# Designing a helical minibinder for a DUF5615 protein

The site on this DUF5615 domain-containing protein from Cyanophyceae mixes aliphatic and aromatic side chains with polar groups and exposed loop backbone. A binder has to cover the nonpolar surface while compensating the polar groups for the water they lose. The starting point was a 92-residue minibinder with three helices.

Target sequence: MIRLYLDEDSQDRSLLRALRARNIDAIAVQEPQTEGLIDVEQLRLATKQRRVLYSHNIGDFYQLHTEFIASGEKHSRIALLAQNYSVGEQVRAILEFISNKTAEEMESQLEFLSKYLRS

Starting binder sequence: QEEDERELLRKIRKLDRKQDKLLKDFEEEIEDDDDDDDDDKELLSELRKMRKSAKKIARRVESGGISLRRALELYKENFEVFVEMIEERRRR

Here is the predicted structure of the unmutated complex.
């Protein structure tokens, strides 16, 4: 089963509670906000824990994704969703993402989850 | 087979031009509609970051850091996210 790591900017206690109520393993790690280096450390930490990183910080994590690909460094996957979705919408997108993916699927992939909210 | 690299480059440049046009069109759309606030400014900032990341992919191909095939995969990913961010905003 896919396990999640919510980055500092995407962590929300209501979201965490809603995900855990559905038996989704999700953690959030609070760290001081700093320039760039925290994002790399968060992605590496999520990767070490075999968790998909969930973030609203699309531009910064996409840049890290391309740098990891170019250097050959692996990551455990990044899931992106723009800001301003309700907790219910975020849960729905995450649940659809998890149901469409397996843990053994391609590592170092990046997904934009809004596609799971289209109808 | 020998022309695979030319075709890959052509696809990358086509995506780059489409992305540039989409960003310019969106910038004009936001500029004409001044009642949008922090959400539109943040979206524009994120789109500019996506554009910057796409251009870095091209530089890495030139330096030999990634293959053309992998660069095309990254350009396609970037473009799909870029377009979806814009379409999501327009659906509102």
């Amino acid at each position: 089963m896919i396990r999640l790591y919510l980055d500092e900017d995407s962590q929300d206690r209501s979201l965490l509670r809603a995900l855990r109520a559905r038996n989704i393993d999700a953690i959030a790690v609070q760290e001081p906000q700093t320039e760039g280096l925290i994002d790399v450390e968060q992605l590496r930490l999520a990767t070490k824990q075999r968790r998909v990183l969930y973030s609203h910080n699309i531009g910064d994590f996409y840049q890290l994704h391309t740098e990891f690909i170019a250097s050959g460094e692996k990551h455990s996957r990044i899931a992106l969703l723009a800001q301003n979705y309700s907790v219910g919408e975020q849960v729905r997108a995450i649940l659809e993402f998890i149901s469409n993916k397996t843990a053994e699927e391609m590592e170092s992939q990046l997904e934009f989850l809004s596609k799971y909210l289209r109808s | 087979q020998e022309e695979d690299e030319r075709e890959l480059l052509r696809k990358i440049r086509k995506l780059d031009r489409k992305q540039d046009k989409l960003l310019k069109d969106f910038e004009e759309e936001i500029e004409d509609d001044d009642d949008d606030d922090d959400d539109d400014k943040e979206l524009l900032s994120e789109l500019r970051k996506m554009r910057k990341s796409a251009k870095k992919i091209a530089r890495r191909v030139e330096s030999g850091g990634i293959s053309l095939r992998r660069a095309l995969e990254l350009y396609k990913e970037n473009f799909e996210v870029f377009v979806e961010m814009i379409e999501e905003r327009r659906r509102r």

All structures and binding effects described here, however reasonable they look, were computed rather than measured. Each variant was made from the baseline, meaning the best design up to that point, and compared with it. Target residues are labelled as such, and all others belong to the binder.

## Acidic positions on helices 2 and 3

E77A removed a carboxylate from helix 3. The starting design had no reliable placement on the target, so no partners could be assigned to E77. The edit was predicted to be harmful. The variant also lacked a dependable pose, leaving no contacts to explain the result.

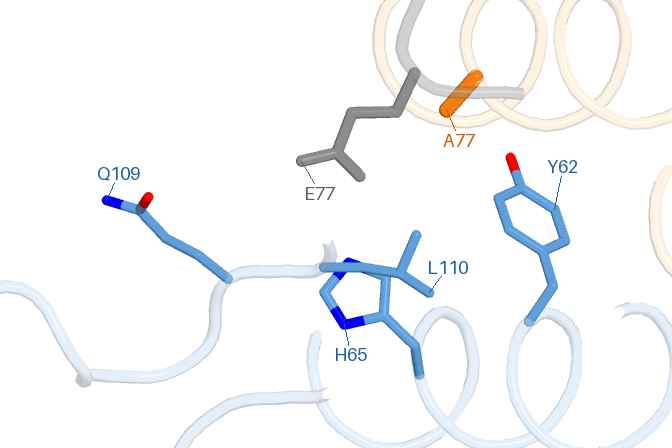
E77A is shown near target Y62, H65, Q109 and L110, with the old side chain in gray, the new one in orange and target residues in blue. Here and below, any dashes link polar atoms that lie close in one sampled model; a bond that most other predictions lack is treated as absent in the text.

E46D shortened an acidic side chain on helix 2, again with no known partners. Predicted binding was reduced. The binder's position remained uncertain, and so did the cause.

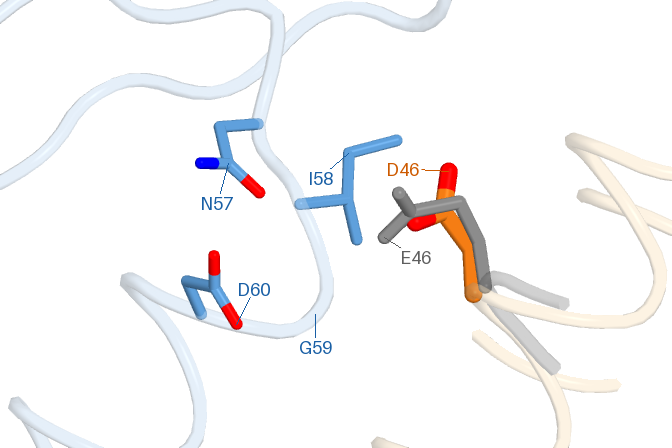
E46D is shown with target N57, I58, G59 and D60.

E42G removed a side chain from helix 2, while E84K reversed a charge on helix 3. Neither glutamate had defined contacts. The pair was computed to be unfavorable, and no clear binding mode emerged. Glycine may have destabilized its helix, but the two effects could not be separated.

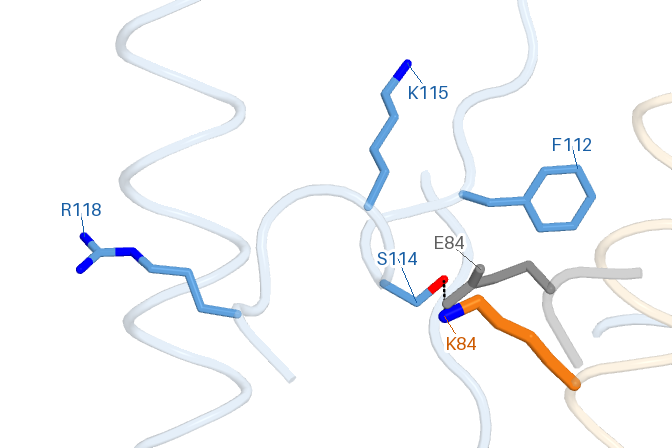
E84K is shown with target F112, S114, K115 and R118.

D39F and E46D on helix 2 were combined with K76E on helix 3, still in the unplaced starting design. This variant was predicted to bind better and became the baseline, now with a well-defined pose. F39 lay against target A82 and N84. D46 met target I58 and G59 and hydrogen-bonded to the backbone of that glycine, while E76 made no consistent contact.

Backbone NH groups near the start of a helix, as at target G59, are natural partners for a carboxylate. Yet E46D alone had been unfavorable, so the gain apparently required at least one of the other edits.

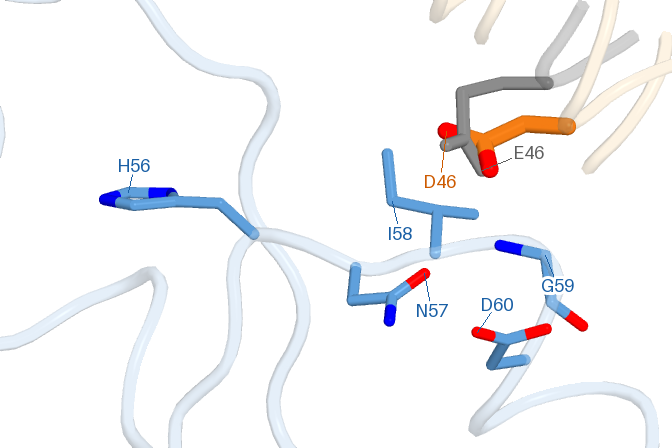
E46D is shown beside target H56, N57, I58, G59 and D60.

## The face along the target helix

D46P, R70Y and V81L changed three contacting residues. D46 had sat against target I58 and G59, R70 against target I69, and V81 against target Y62. Predicted binding was greatly reduced, and the binder could no longer be placed reliably. Proline was a likely contributor, since it lacks the backbone NH that helix 2 would use for hydrogen bonding, although the two helix 3 edits may also have fitted poorly.

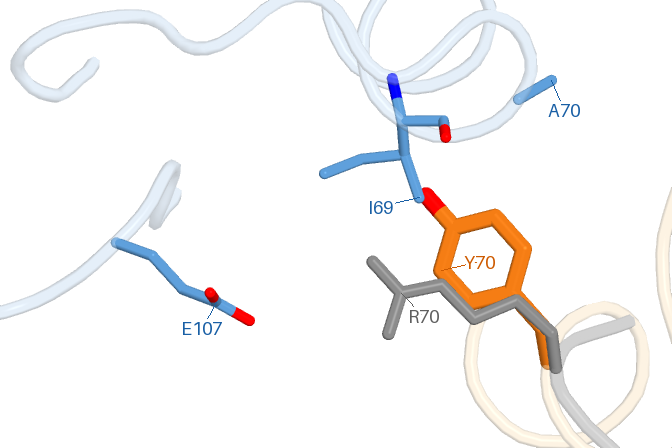
R70Y is shown with target I69, A70 and E107, with the variant laid onto the earlier design's pose.

S53D added a charge where helix 2 had only grazed target Q63 and T66. It came with E77F, which replaced a glutamate that touched and hydrogen-bonded to target Y62 and H65. The pair was predicted to be very harmful, and the pose became uncertain. Phenylalanine could not supply those hydrogen bonds, and aspartate may have been costly to desolvate at position 53.

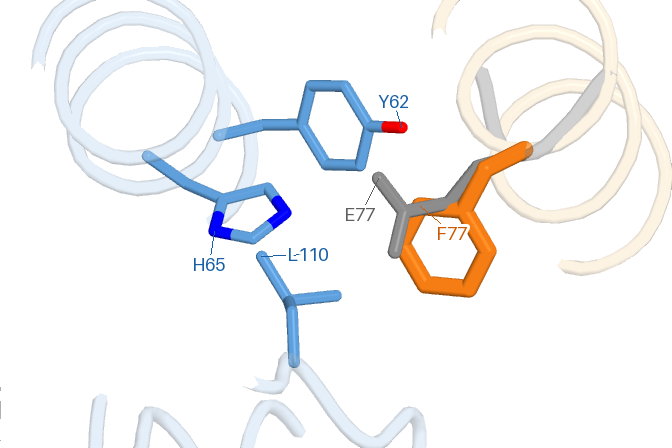
E77F is overlaid on the earlier design's pose beside target Y62, H65 and L110.

## The target loop and the nonpolar patch

F39D restored the original aspartate in place of a ring that had rested on target A82 and N84. Alongside it, M85E replaced a helix 3 methionine that had covered target I58 and F112. The combination was computed to be favorable, and both edits were carried forward.

D39 still touched target N84, and E85 hydrogen-bonded to target S114. M50 gained contact with target I58 and F112, and N78 exchanged a backbone hydrogen bond to target Y62 for a side-chain one. L74 lost contact with target I69, and E77 lost its hydrogen bond to target H65. Plausibly, M50 took over the nonpolar patch while E85 served its polar border, though neither edit was tested alone.

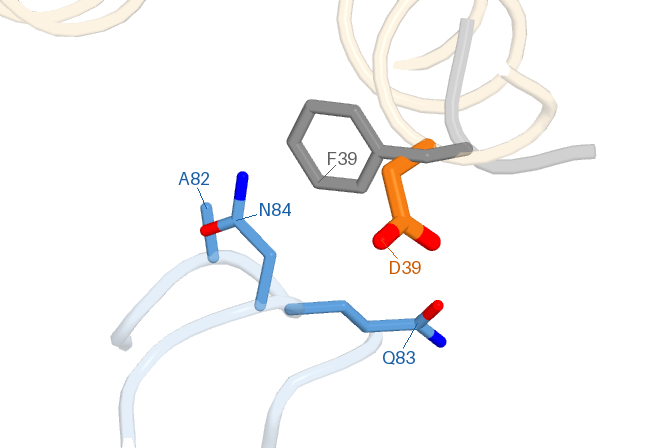
F39D is shown with target A82, Q83 and N84.

D39E lengthened the residue touching target N84. In the same variant, K49R replaced a helix 2 lysine that lay on target G59 and formed a salt bridge with target D60, and R89Y replaced a helix 3 arginine that brushed target Q83 and N84. The variant was predicted to bind far worse and had no trustworthy pose. The first two edits preserved charge, so altered reach or shape may have mattered, as may the loss of charge at position 89.

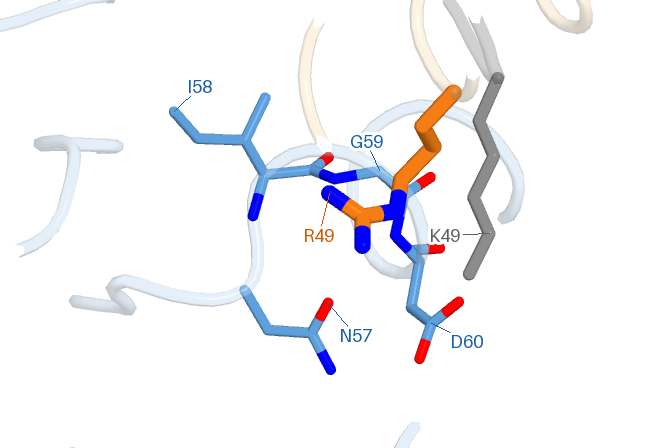
K49R is superimposed on the earlier design's pose with target N57, I58, G59 and D60.

M50L and R60V both altered helix 2, where M50 had nestled against target I58, Y62 and F112, and R60 had leaned on target A70. Together they were computed to be strongly unfavorable. No reliable complex remained, and this variant alone could not show which edit was responsible.

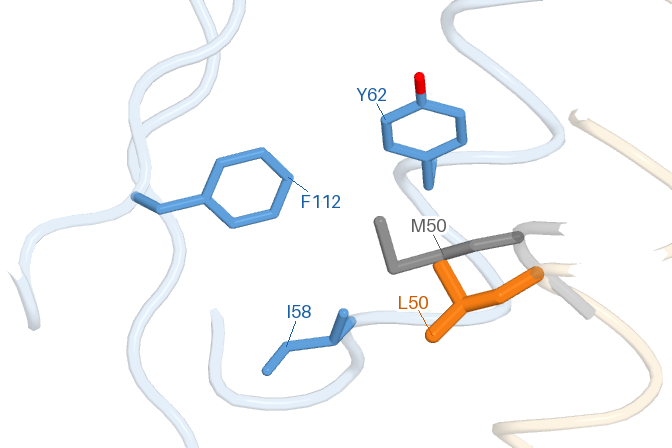
M50L, from the paired variant, is shown with target I58, Y62 and F112.

M50L was also made by itself, changing the same contact with target I58, Y62 and F112 while retaining R60. Predicted binding was again greatly reduced, with no settled pose, so this edit was sufficient for a large loss. Leucine is hydrophobic too, but it is shorter and branched. The patch probably suited the reach and flexibility of methionine.

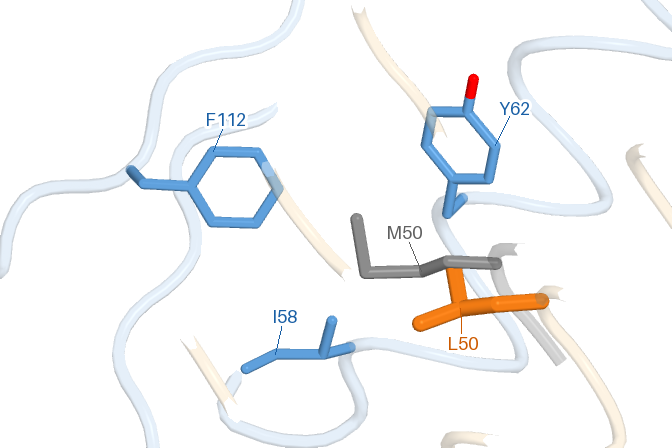
The single edit M50L is shown with target I58, Y62 and F112.

## The far end of helix 3 and the surrounding scaffold

E88R reversed the charge of a helix 3 residue that had made only glancing contact with target Y85 and R118. Predicted binding was greatly improved, and the variant became the baseline. R88 hydrogen-bonded to the backbone of target Q83 and N84, and it both lay against and hydrogen-bonded to target Y85.

Arginine likely suited this loop because its long side chain ends in a flat group that can donate hydrogen bonds to backbone carbonyls and rest against an aromatic ring. Elsewhere, K49 gained contact with target Q63, and I57 with target I69 and A70. The gain came despite the loss of D39 packing against target N84, I66 packing against target A70, and the D46 hydrogen bond to target G59.

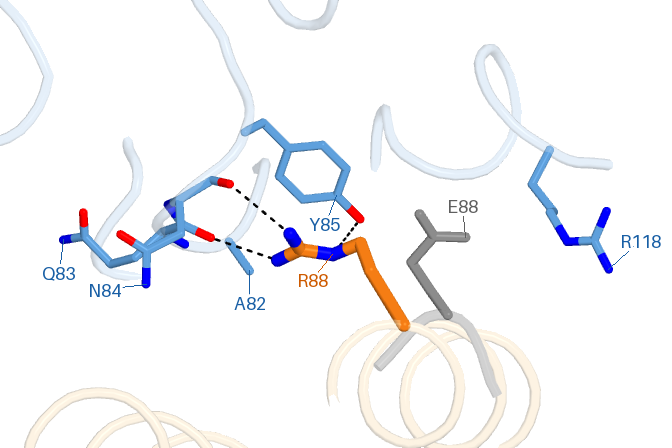
E88R is shown with target A82, Q83, N84, Y85 and R118.

E84D shortened a helix 3 glutamate that had hydrogen-bonded to target S114. Predicted binding was essentially unchanged, and the baseline kept E84. D84 preserved the hydrogen bond, touched target S114 and R118, and formed a salt bridge with the latter. Exposed ion pairs often repay little more than their desolvation cost, which may explain the lack of benefit.

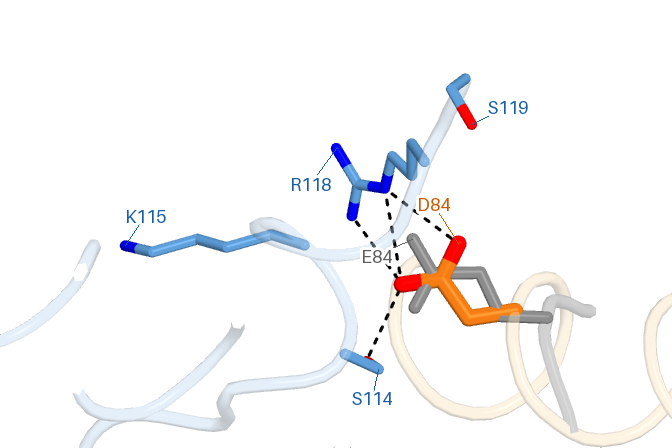
E84D is shown with target S114, K115, R118 and S119.

D36A changed a loop residue with no lasting target contact, while V81F enlarged a helix 3 valine that had rested on target F112. The variant was predicted to bind worse. F81 reached both target I58 and F112, and D46 regained its hydrogen bond to target G59, but I57 lost contact with target I69. The larger ring may have disturbed the fit farther along the interface, although an effect of D36A could not be excluded.

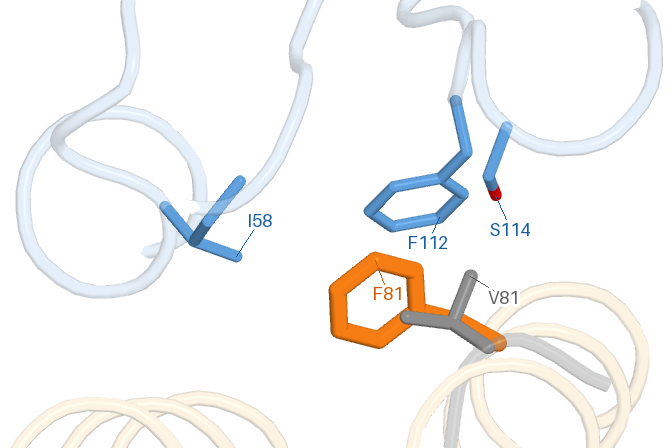
V81F is shown with target I58, F112 and S114.

L8R put a charge on helix 1, where leucine had made no persistent contact with the target. The edit was predicted to be harmless but offered no clear gain, and it was not kept. R8 also stayed off the target, which probably explained the outcome, although E84 picked up packing against target S114.

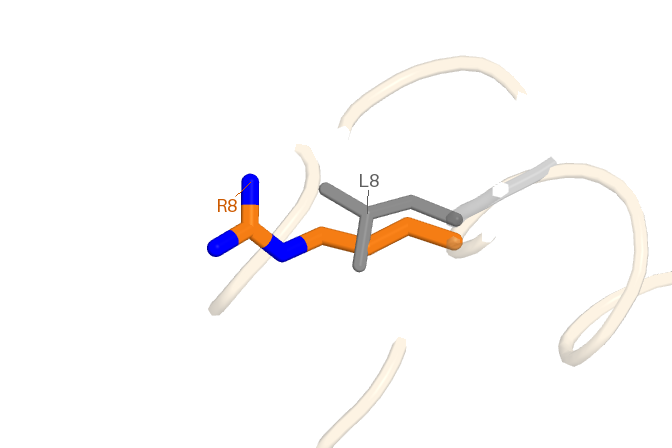
L8R is shown with no target residue close enough to be drawn.

E84M replaced the glutamate hydrogen-bonded to target S114 with a nonpolar side chain. Predicted binding was about unchanged, so the baseline stood. M84 lay against target S114, L117 and R118 without the hydrogen bond. Since glutamate, aspartate and methionine fared alike, this position appeared to tolerate either polar or nonpolar contacts.

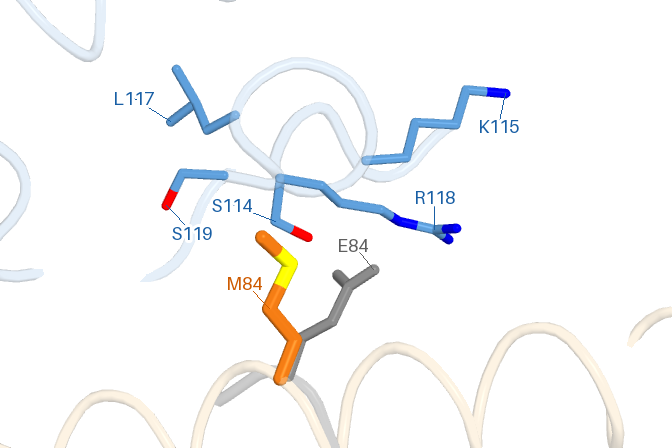
E84M is shown with target S114, K115, L117, R118 and S119.

E85I replaced a glutamate that, in this baseline, touched target A82 and Y85 and hydrogen-bonded to the tyrosine. The edit was predicted to be very harmful. I85 only skimmed target I58, and the binder shifted. D39 lost its hydrogen bond to target N84, and D46 left target I58 and G59.

New contacts from E42 to target Q83 and from K49 to target D60 did not compensate, nor did a backbone hydrogen bond from L74 to target Y62. A short, branched, nonpolar side chain probably could not hold the target loop as glutamate had.

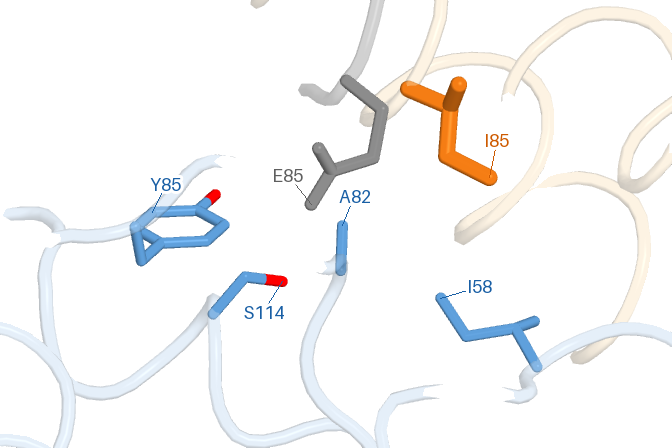
E85I is shown with target I58, A82, Y85 and S114.

## The whole interface

The best design was the baseline established by E88R. It differed from the start by E46D, K76E, M85E and E88R, and it was predicted to bind far better, with a confidently modelled interface.

Final binder sequence: QEEDERELLRKIRKLDRKQDKLLKDFEEEIEDDDDDDDDDKELLSDLRKMRKSAKKIARRVESGGISLRRALELYEENFEVFVEEIERRRRR

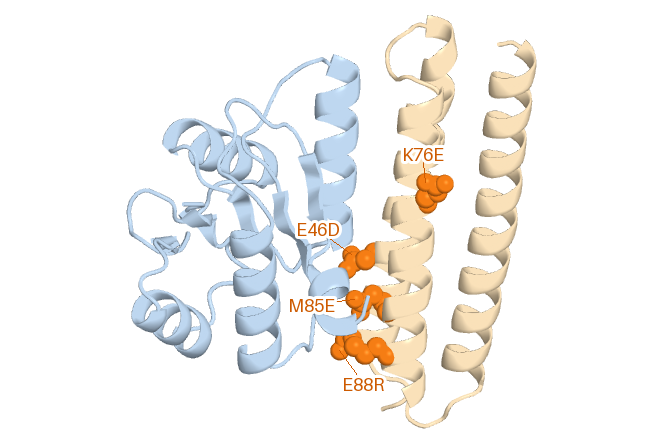
The final complex is shown with the target in pale blue, the binder in pale orange and side chains that differ from the start as orange spheres.

The predictions favored an interface carried by helices 2 and 3, with the clearest evidence at three positions. These called for a flexible methionine at 50 against target I58, Y62 and F112, a hydrogen-bonding glutamate at 85 beside target Y85, and an arginine at 88 reaching the backbone of target Q83 and N84.

The supporting contacts were less directly tested. D46 lay by target I58 and G59, K49 paired with target D60, and the small S53 and nonpolar I57 followed the target helix. N78 hydrogen-bonded to target Y62, and the compact V81 met target F112. Positions 8 and 84 tolerated the edits tried.

The predictions argued against leucine at 50 and isoleucine at 85 and, less certainly, against proline or glycine in helix 2 and bulkier residues at 81. Overall, they favored side chains with the right reach and hydrogen-bonding groups over simply adding contacts or hydrophobic surface.